Target, a DUF507 family protein from a Deltaproteobacteria bacterium: MGTMRPSAAQLQRVAELLAKRLVAADVLTLDAPEEAVKARFAALLARNFEEEAEIEREAAAEAERVVRRGAPGVRREELDLRRVEQLVKQRIAERRGFAL

Starting nanobody: QVQLQESGGGLVQPGGSLRLSCAASGFTVSRYVMGWFRQAPGKEREFVAASLSEIGITNYADSVKGRFTISTDNAKNTVYLQMNSLNSGDTAVYYCAATYDIFGPYNDPSSYDYWGQGTQVTVSS

Predicted complex (target, then binder):
């Protein structure tokens, strides 16, 4: 569960591309070394993925409760638990104000 | 601005059928837990059926399983309760209810934030 996280190298590449695009679009003017800006963007991206992983773990834990309360007695193999987890994940994200 | 309006109640003979409708406004029914409850004179409000159609969950009270079916028409933003094989124990005012909170118990009236005004169903010979 949750094994599809970007590597540190992938995060650095995304951060570098983002910084270059913002500077090229005149949105960002660098007052600091490029490596410090890339490190800041990478850290922000990493925090975003970490929070999403927390939400996914909570959703997995809560999905059975939602089924039990809404469909007691229904056999697990008769339910699309992936859809239930996706809905639960969405509702937890809404409560946190987190954009998925 | 959330409103629920039940319709379709009436007088029916034992063994007959009736379909209740609950037209909703101010929210999208497929995103909410939608419930039907009923209350006979002198009794507490009793759970009948609930659904969360976004993920295909339905739940029924034991006393109505196999006879009643909850369903939705998302284009009309309306929830239905098809009631078959009616008997005198089904006589009650039927209420539609709604909540966005998918985590609470669906068979508990306190879980629901919005309620309709009710429609009377009377089963008599």
């Amino acid at each position: 569960m949750g094994t599809m996280r970007p590597s540190a190298a992938q995060l650095q590449r995304v951060a570098e591309l983002l910084a270059k695009r913002l500077v090229a679009a005149d949105v960002l003017t660098l007052d600091a070394p490029e490596e410090a800006v890339k490190a800041r963007f990478a850290a922000l991206l990493a925090r975003n993925f970490e929070e999403e992983a927390e939400i996914e773990r909570e959703a997995a834990a809560e999905a059975e409760r939602v089924v039990r309360r809404g469909a007691p007695g229904v056999r697990r193999e008769e339910l699309d638990l992936r859809r239930v987890e996706q809905l639960v994940k969405q509702r937890i994200a809404e409560r946190r104000g987190f954009a998925l | 601005q959330v409103q629920l309006q039940e319709s379709g109640g009436g007088l029916v003979q034992p063994g007959g059928s009736l379909r209740l409708s609950c037209a909703a406004s101010g929210f999208t029914v497929s995103r909410y837990v939608m419930g039907w409850f009923r209350q006979a004179p002198g009794k507490e409000r009793e759970f009948v059926a609930a659904s969360l159609s976004e993920i295909g969950i339905t739940n029924y009270a034991d006393s109505v399983k196999g006879r009643f079916t909850i369903s939705t028409d998302n284009a009309k933003n309306t929830v239905y309760l098809q009631m078959n094989s009616l008997n005198s124990g089904d006589t009650a005012v039927y209420y539609c209810a709604a909540t966005y909170d998918i985590f609470g118990p669906y068979n508990d009236p306190s879980s629901y934030d919005y309620w309709g005004q009710g429609t009377q169903v009377t089963v008599s010979s």

The site comprises two helical stretches of the target, V66 to G70 and R83 to R95, and the loop between them. Binder CDR1 lies near target R91 and E94, CDR2 spans the loop and the R83 to L87 face, and CDR3 reaches both helices. Numbering is sequential along each chain, not by an antibody scheme. All structures and binding effects come from computation rather than measurement. Each step mutates the working design, the best so far, and is compared with it.

The first step is L52M/E54Y in CDR2, and predicted affinity falls sharply. Binder L52 rests on target L87, while E54 forms a salt bridge with R91 and a backbone hydrogen bond with R83. The variant has no reliable pose, so the effects of the flexible methionine and the bulky tyrosine cannot be separated.

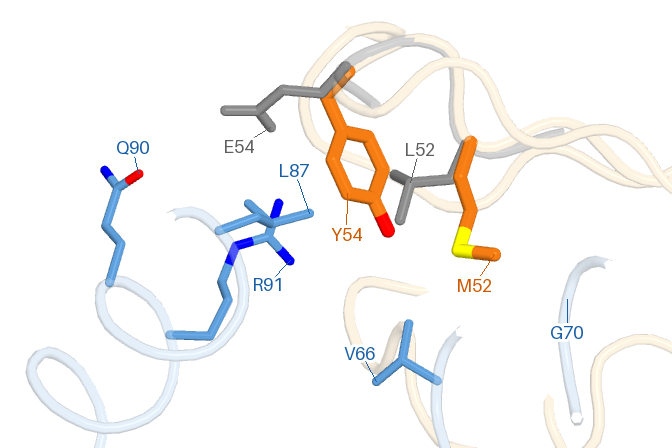
L52M/E54Y laid onto the earlier pose near target L87, Q90 and R91, with old side chains gray, new ones orange and target residues blue. Dashes in these pictures mark polar contacts in a single prediction; the text goes by what most predictions agree on, which may be fewer bonds.

For the I102E variant, modelled binding deteriorates greatly. In CDR3, I102 lies against target L87, V88 and R91, whereas the glutamate yields no dependable pose. The likely cost is burying a charge against nonpolar side chains, even with an arginine nearby.

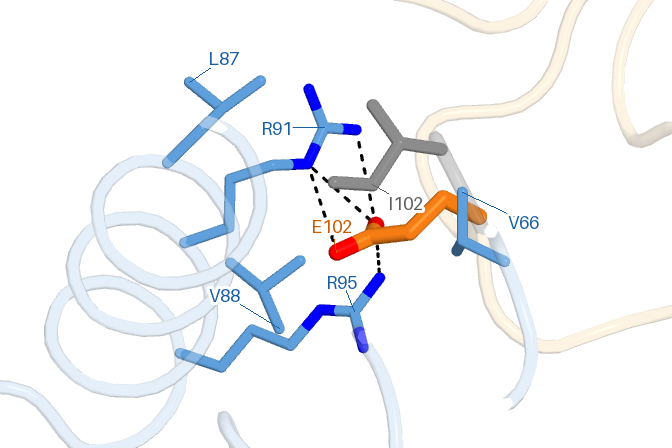
I102E with target L87, V88 and R91.

Y100F/F103V leaves the predicted hold on the target much looser. Binder Y100 lies along target R91 and E94 and hydrogen-bonds to both, while F103 sits among V66, V88, R91 and R95. The pair removes a hydroxyl and a large ring, and either loss could explain why no clear pose emerges.

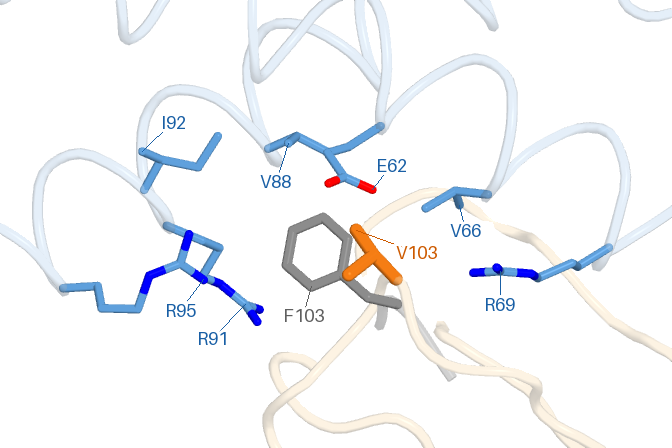
F103V with target V66, V88, R91 and R95.

With Y100E, predicted affinity is lower and the binder's placement is uncertain. Glutamate gives up the ring that covers target R91 and E94. It could pair with the arginine, but repulsion from E94 may offset that.

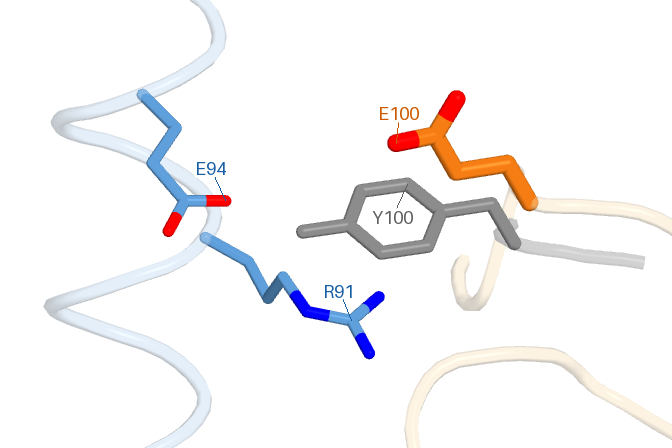
Y100E with target R91 and E94.

For F103D/G104P, computed binding worsens markedly, without a settled pose. Aspartate puts a short, charged group where binder F103 meets the target's valines. G104 only grazes target R69, but proline restricts the backbone and may reshape CDR3.

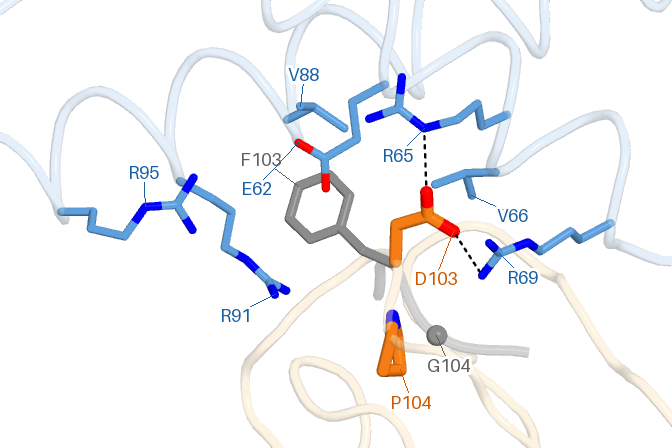
F103D/G104P with target V66, R69, V88 and R91.

R31S/N59D/I102D/Y106F greatly loosens the modelled grip, and no pose can be trusted. The binder gives up the R31 salt bridge to target E94, gains a charge where N59 touches G70 and P72, and loses the Y106 hydroxyl near G70. I102D is a plausible contributor, since it repeats the acidic substitution beside target L87 and V88.

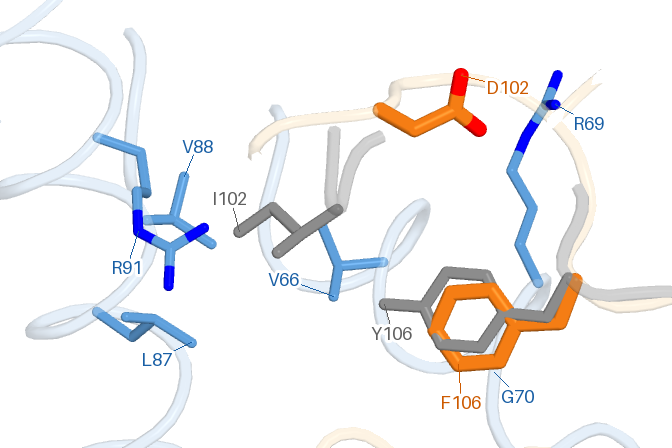
I102D/Y106F laid onto the earlier pose near target G70, L87, V88 and R91.

With F103G, predicted affinity drops steeply and the pose is unresolved. This mutation isolates the phenylalanine, removing the ring that bridges target V66 on one helix and V88, R91 and R95 on the other. Lost packing, perhaps with added loop flexibility, is the likely cause.

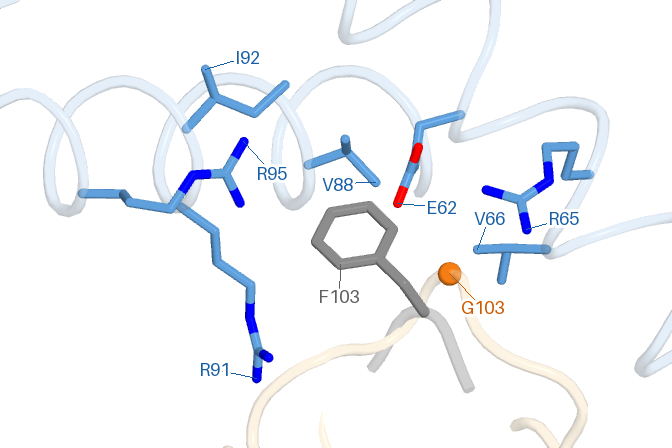
F103G with target V66, V88, R91 and R95.

For I102V/Y106K, binding is expected to deteriorate severely. Valine shortens the side chain facing target L87 and V88, and lysine replaces the ring over G70 with a positive charge near R69. With no credible pose, neither can be singled out.

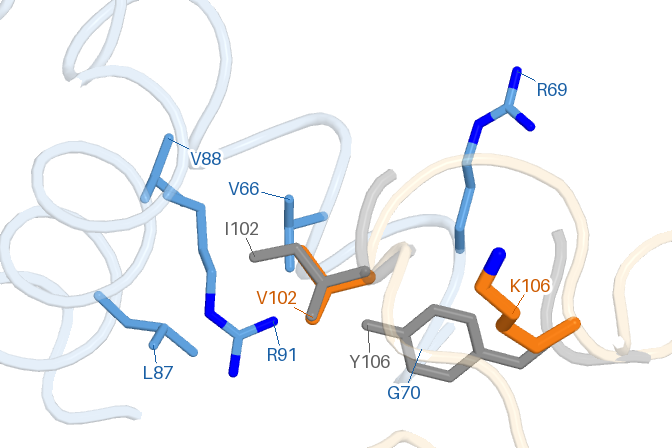
I102V/Y106K laid onto the earlier pose near target R69, G70, L87 and V88.

Y106W tightens the predicted hold and enters the working design. Like the tyrosine, the tryptophan lies on target G70. Glycine leaves the helix backbone exposed, which probably suits a broader flat ring. Elsewhere, binder I57 reaches target L79, N59 hydrogen-bonds to the G70 backbone, and Y100 gains a hydrogen bond to R91.

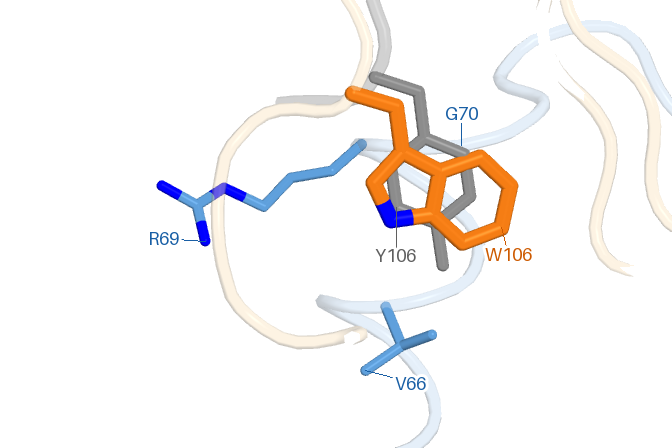
Y106W with target V66, R69 and G70.

With I55A, predicted affinity is essentially unaltered, and the working design keeps I55. Isoleucine contacts target R83, V84 and L87, which alanine only brushes. A new backbone hydrogen bond between binder S53 and target R83, with I57 settling on V84, may compensate.

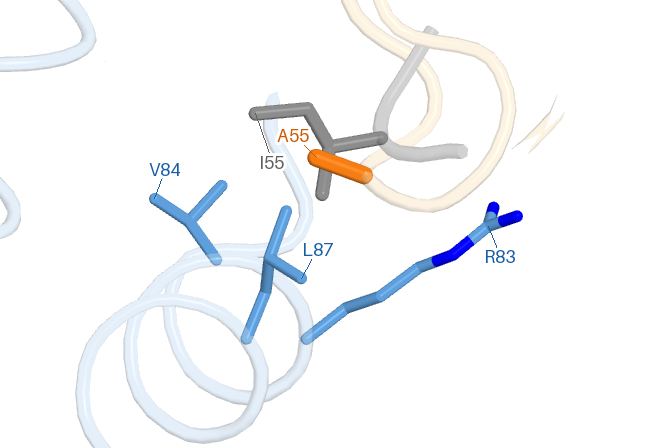
I55A with target R83, V84 and L87.

For I57L/N107D, modelled binding improves, and both mutations are carried forward. In CDR2, I57 by now touches target V67 and L79, while the differently branched leucine meets A71 and V74 in the loop. Binder position 107 has no persistent target contact in either form. The loop packing is the visible change, but an indirect effect of the aspartate remains possible.

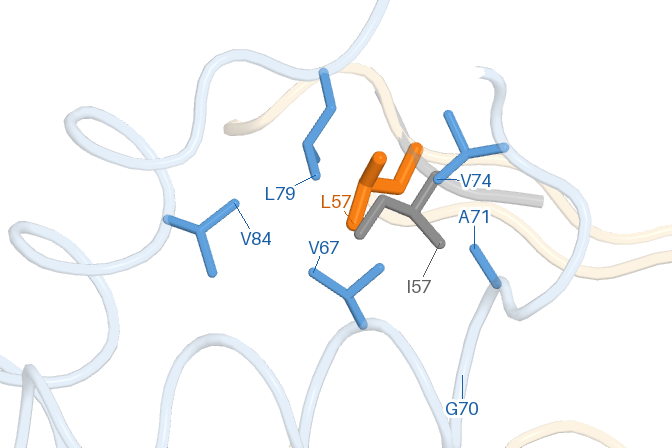
I57L with target V67, A71, V74 and L79.

R31Y/S53Q/E54W/I55Y leaves the computed hold far weaker, with no well-defined pose. The salt bridges from binder R31 to target E94 and from E54 to R91 are no longer possible. Three adjacent CDR2 side chains also grow, which may crowd target R83, V84 and L87.

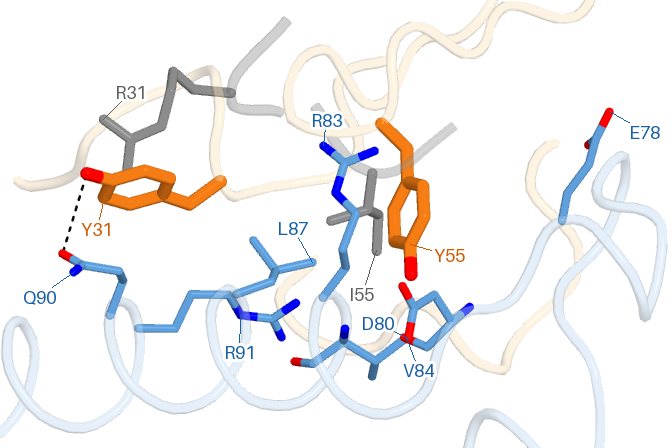
R31Y and I55Y with target R83, V84, L87 and R91.

With L52T/F103W, predicted affinity is heavily compromised. Threonine loses the contact of binder L52 with target L87. Tryptophan keeps V66 and R91 and hydrogen-bonds to E62, but gives up V88, R95 and a backbone hydrogen bond that F103 now makes with R69. Binder Y100 also stops packing against E94. The larger ring may fit poorly between the helices, though L52T could share the cost.

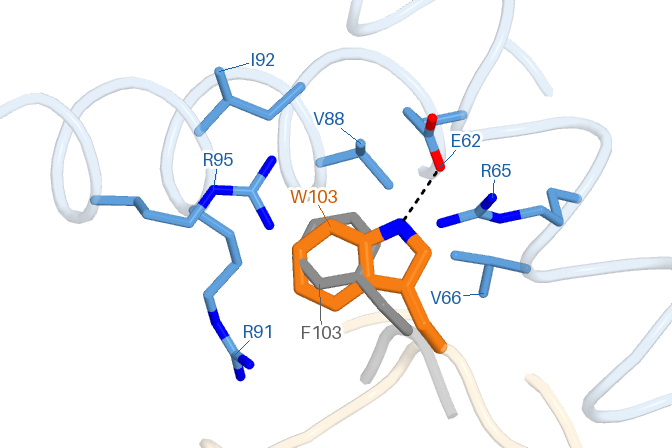
F103W with target E62, V66, V88, R91 and R95.

For E54N/W106Q, computed binding deteriorates sharply. Asparagine retains the backbone hydrogen bond with target R83 but loses the R91 salt bridge and contact with L87. Glutamine only skims R69 and G70, whereas W106 covers G70 and forms a backbone-to-backbone hydrogen bond with R69. Binder L57 also slips from V74 toward V67, suggesting a wider shift along the loop.

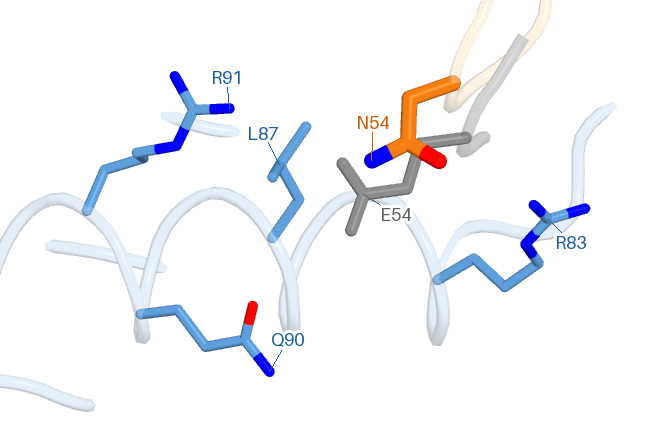
E54N with target R83, L87 and R91.

Y100F/W106Y makes the predicted hold much looser. F100 keeps its packing and backbone hydrogen bond with target R91, but loses the hydroxyl's hydrogen bonds and its contact with E94. Y106 still covers G70 but lacks the bond to R69, and binder L57 leaves V74. Reversing the favorable Y106W probably accounts for some of the loss, so the hydroxyl's share is uncertain.

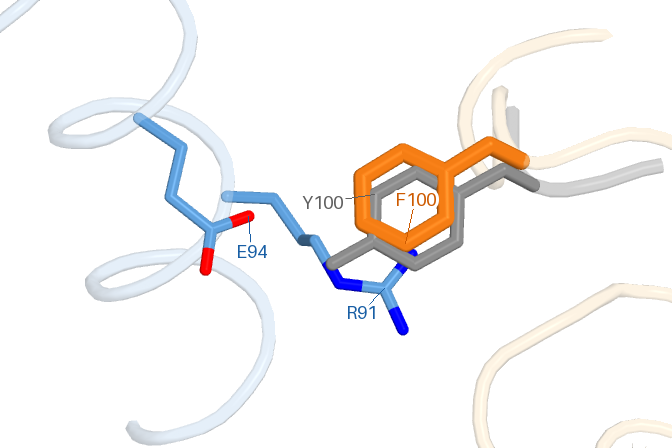
Y100F with target R91 and E94.

With L57F/F103S, predicted affinity is far lower. F57 keeps target A71 and trades V74 for L79 and V84. Serine leaves the space between the helices largely empty, only grazing E62, R65, V66 and R69. Binder L52, I55 and N59 lose contacts, and D101 approaches the like-charged target E62. Given the F103G result, the missing ring is the likelier cause.

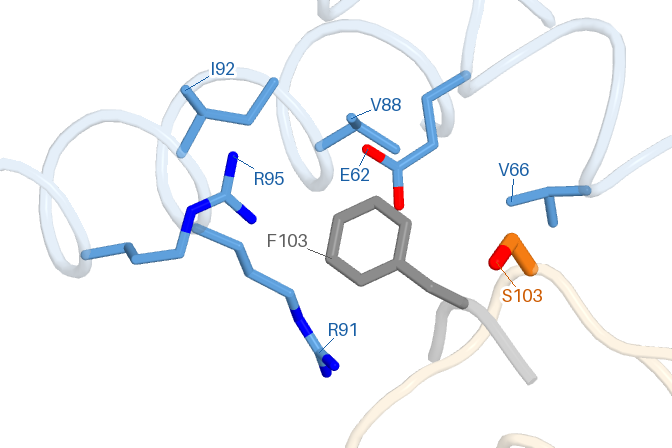
F103S with target E62, V66, V88 and R91.

For R31K/E54Q/I55V/P105F, modelled binding improves, and all four mutations are kept. Binder K31 and Q54 retain backbone hydrogen bonds with target R91 and R83, respectively. Both salt bridges disappear, as do the E54 contact with L87 and the close approach of R31 to the like-charged R91. V55 still meets R83, V84 and L87, and F105 lies against R69, which proline hardly reaches. New ring packing and reduced repulsion may outweigh the lost ion pairs, but no mutation is isolated.

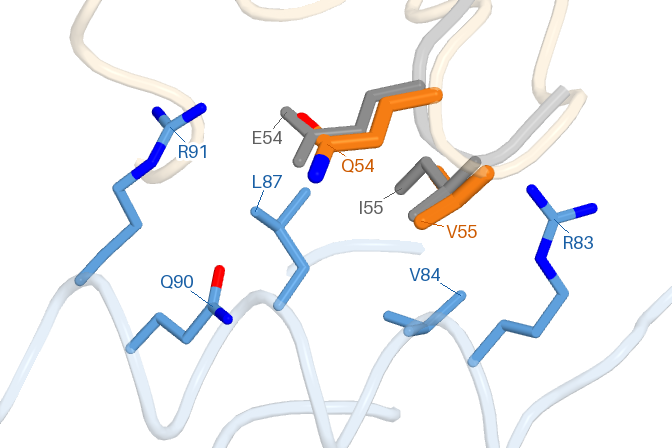
E54Q/I55V with target R83, V84, L87 and R91.

The best design overall carries R31K/E54Q/I55V/I57L/P105F/Y106W/N107D. It has a confidently modelled interface and is predicted to bind far better than the starting nanobody.

Final sequence: QVQLQESGGGLVQPGGSLRLSCAASGFTVSKYVMGWFRQAPGKEREFVAASLSQVGLTNYADSVKGRFTISTDNAKNTVYLQMNSLNSGDTAVYYCAATYDIFGFWDDPSSYDYWGQGTQVTVSS

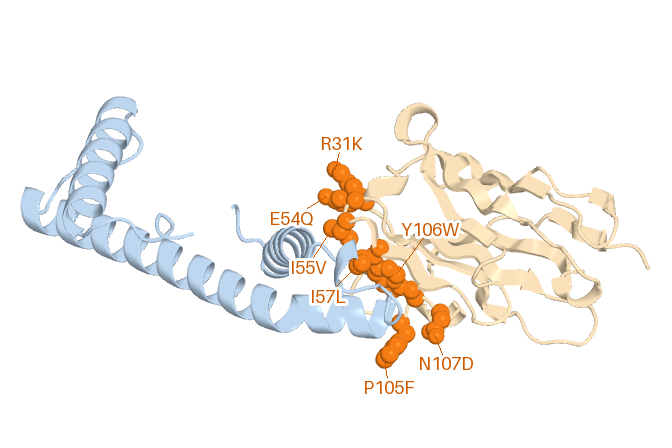
The final complex, with the target pale blue, the binder pale orange and side chains that differ from the start as orange spheres.

For this target, the predictions favor an interface carried by nonpolar and aromatic CDR3 side chains. Binder position 103 suits phenylalanine between target V66, V88, R91 and R95, and position 102 suits isoleucine against L87 and V88. Tyrosine at 100 supplies both packing and hydrogen bonds to R91 and E94. Tryptophan is preferred at 106, over G70, and phenylalanine at 105 on R69 is favorable at least in combination.

In CDR2, the predictions favor moderate aliphatic side chains: leucine at 52 on target L87, leucine at 57 on A71 and V74, and isoleucine, valine or even alanine at 55. The salt bridges from binder positions 31 and 54 appear dispensable, with lysine and glutamine keeping the backbone hydrogen bonds. The models argue against acidic residues at 100, 102 or 103, despite the target's arginines, and against shrinking F103. Tryptophan at 103, nonaromatic residues at 106 and bulky rings at 54 or 55 also fare poorly, although each is tested only alongside other mutations.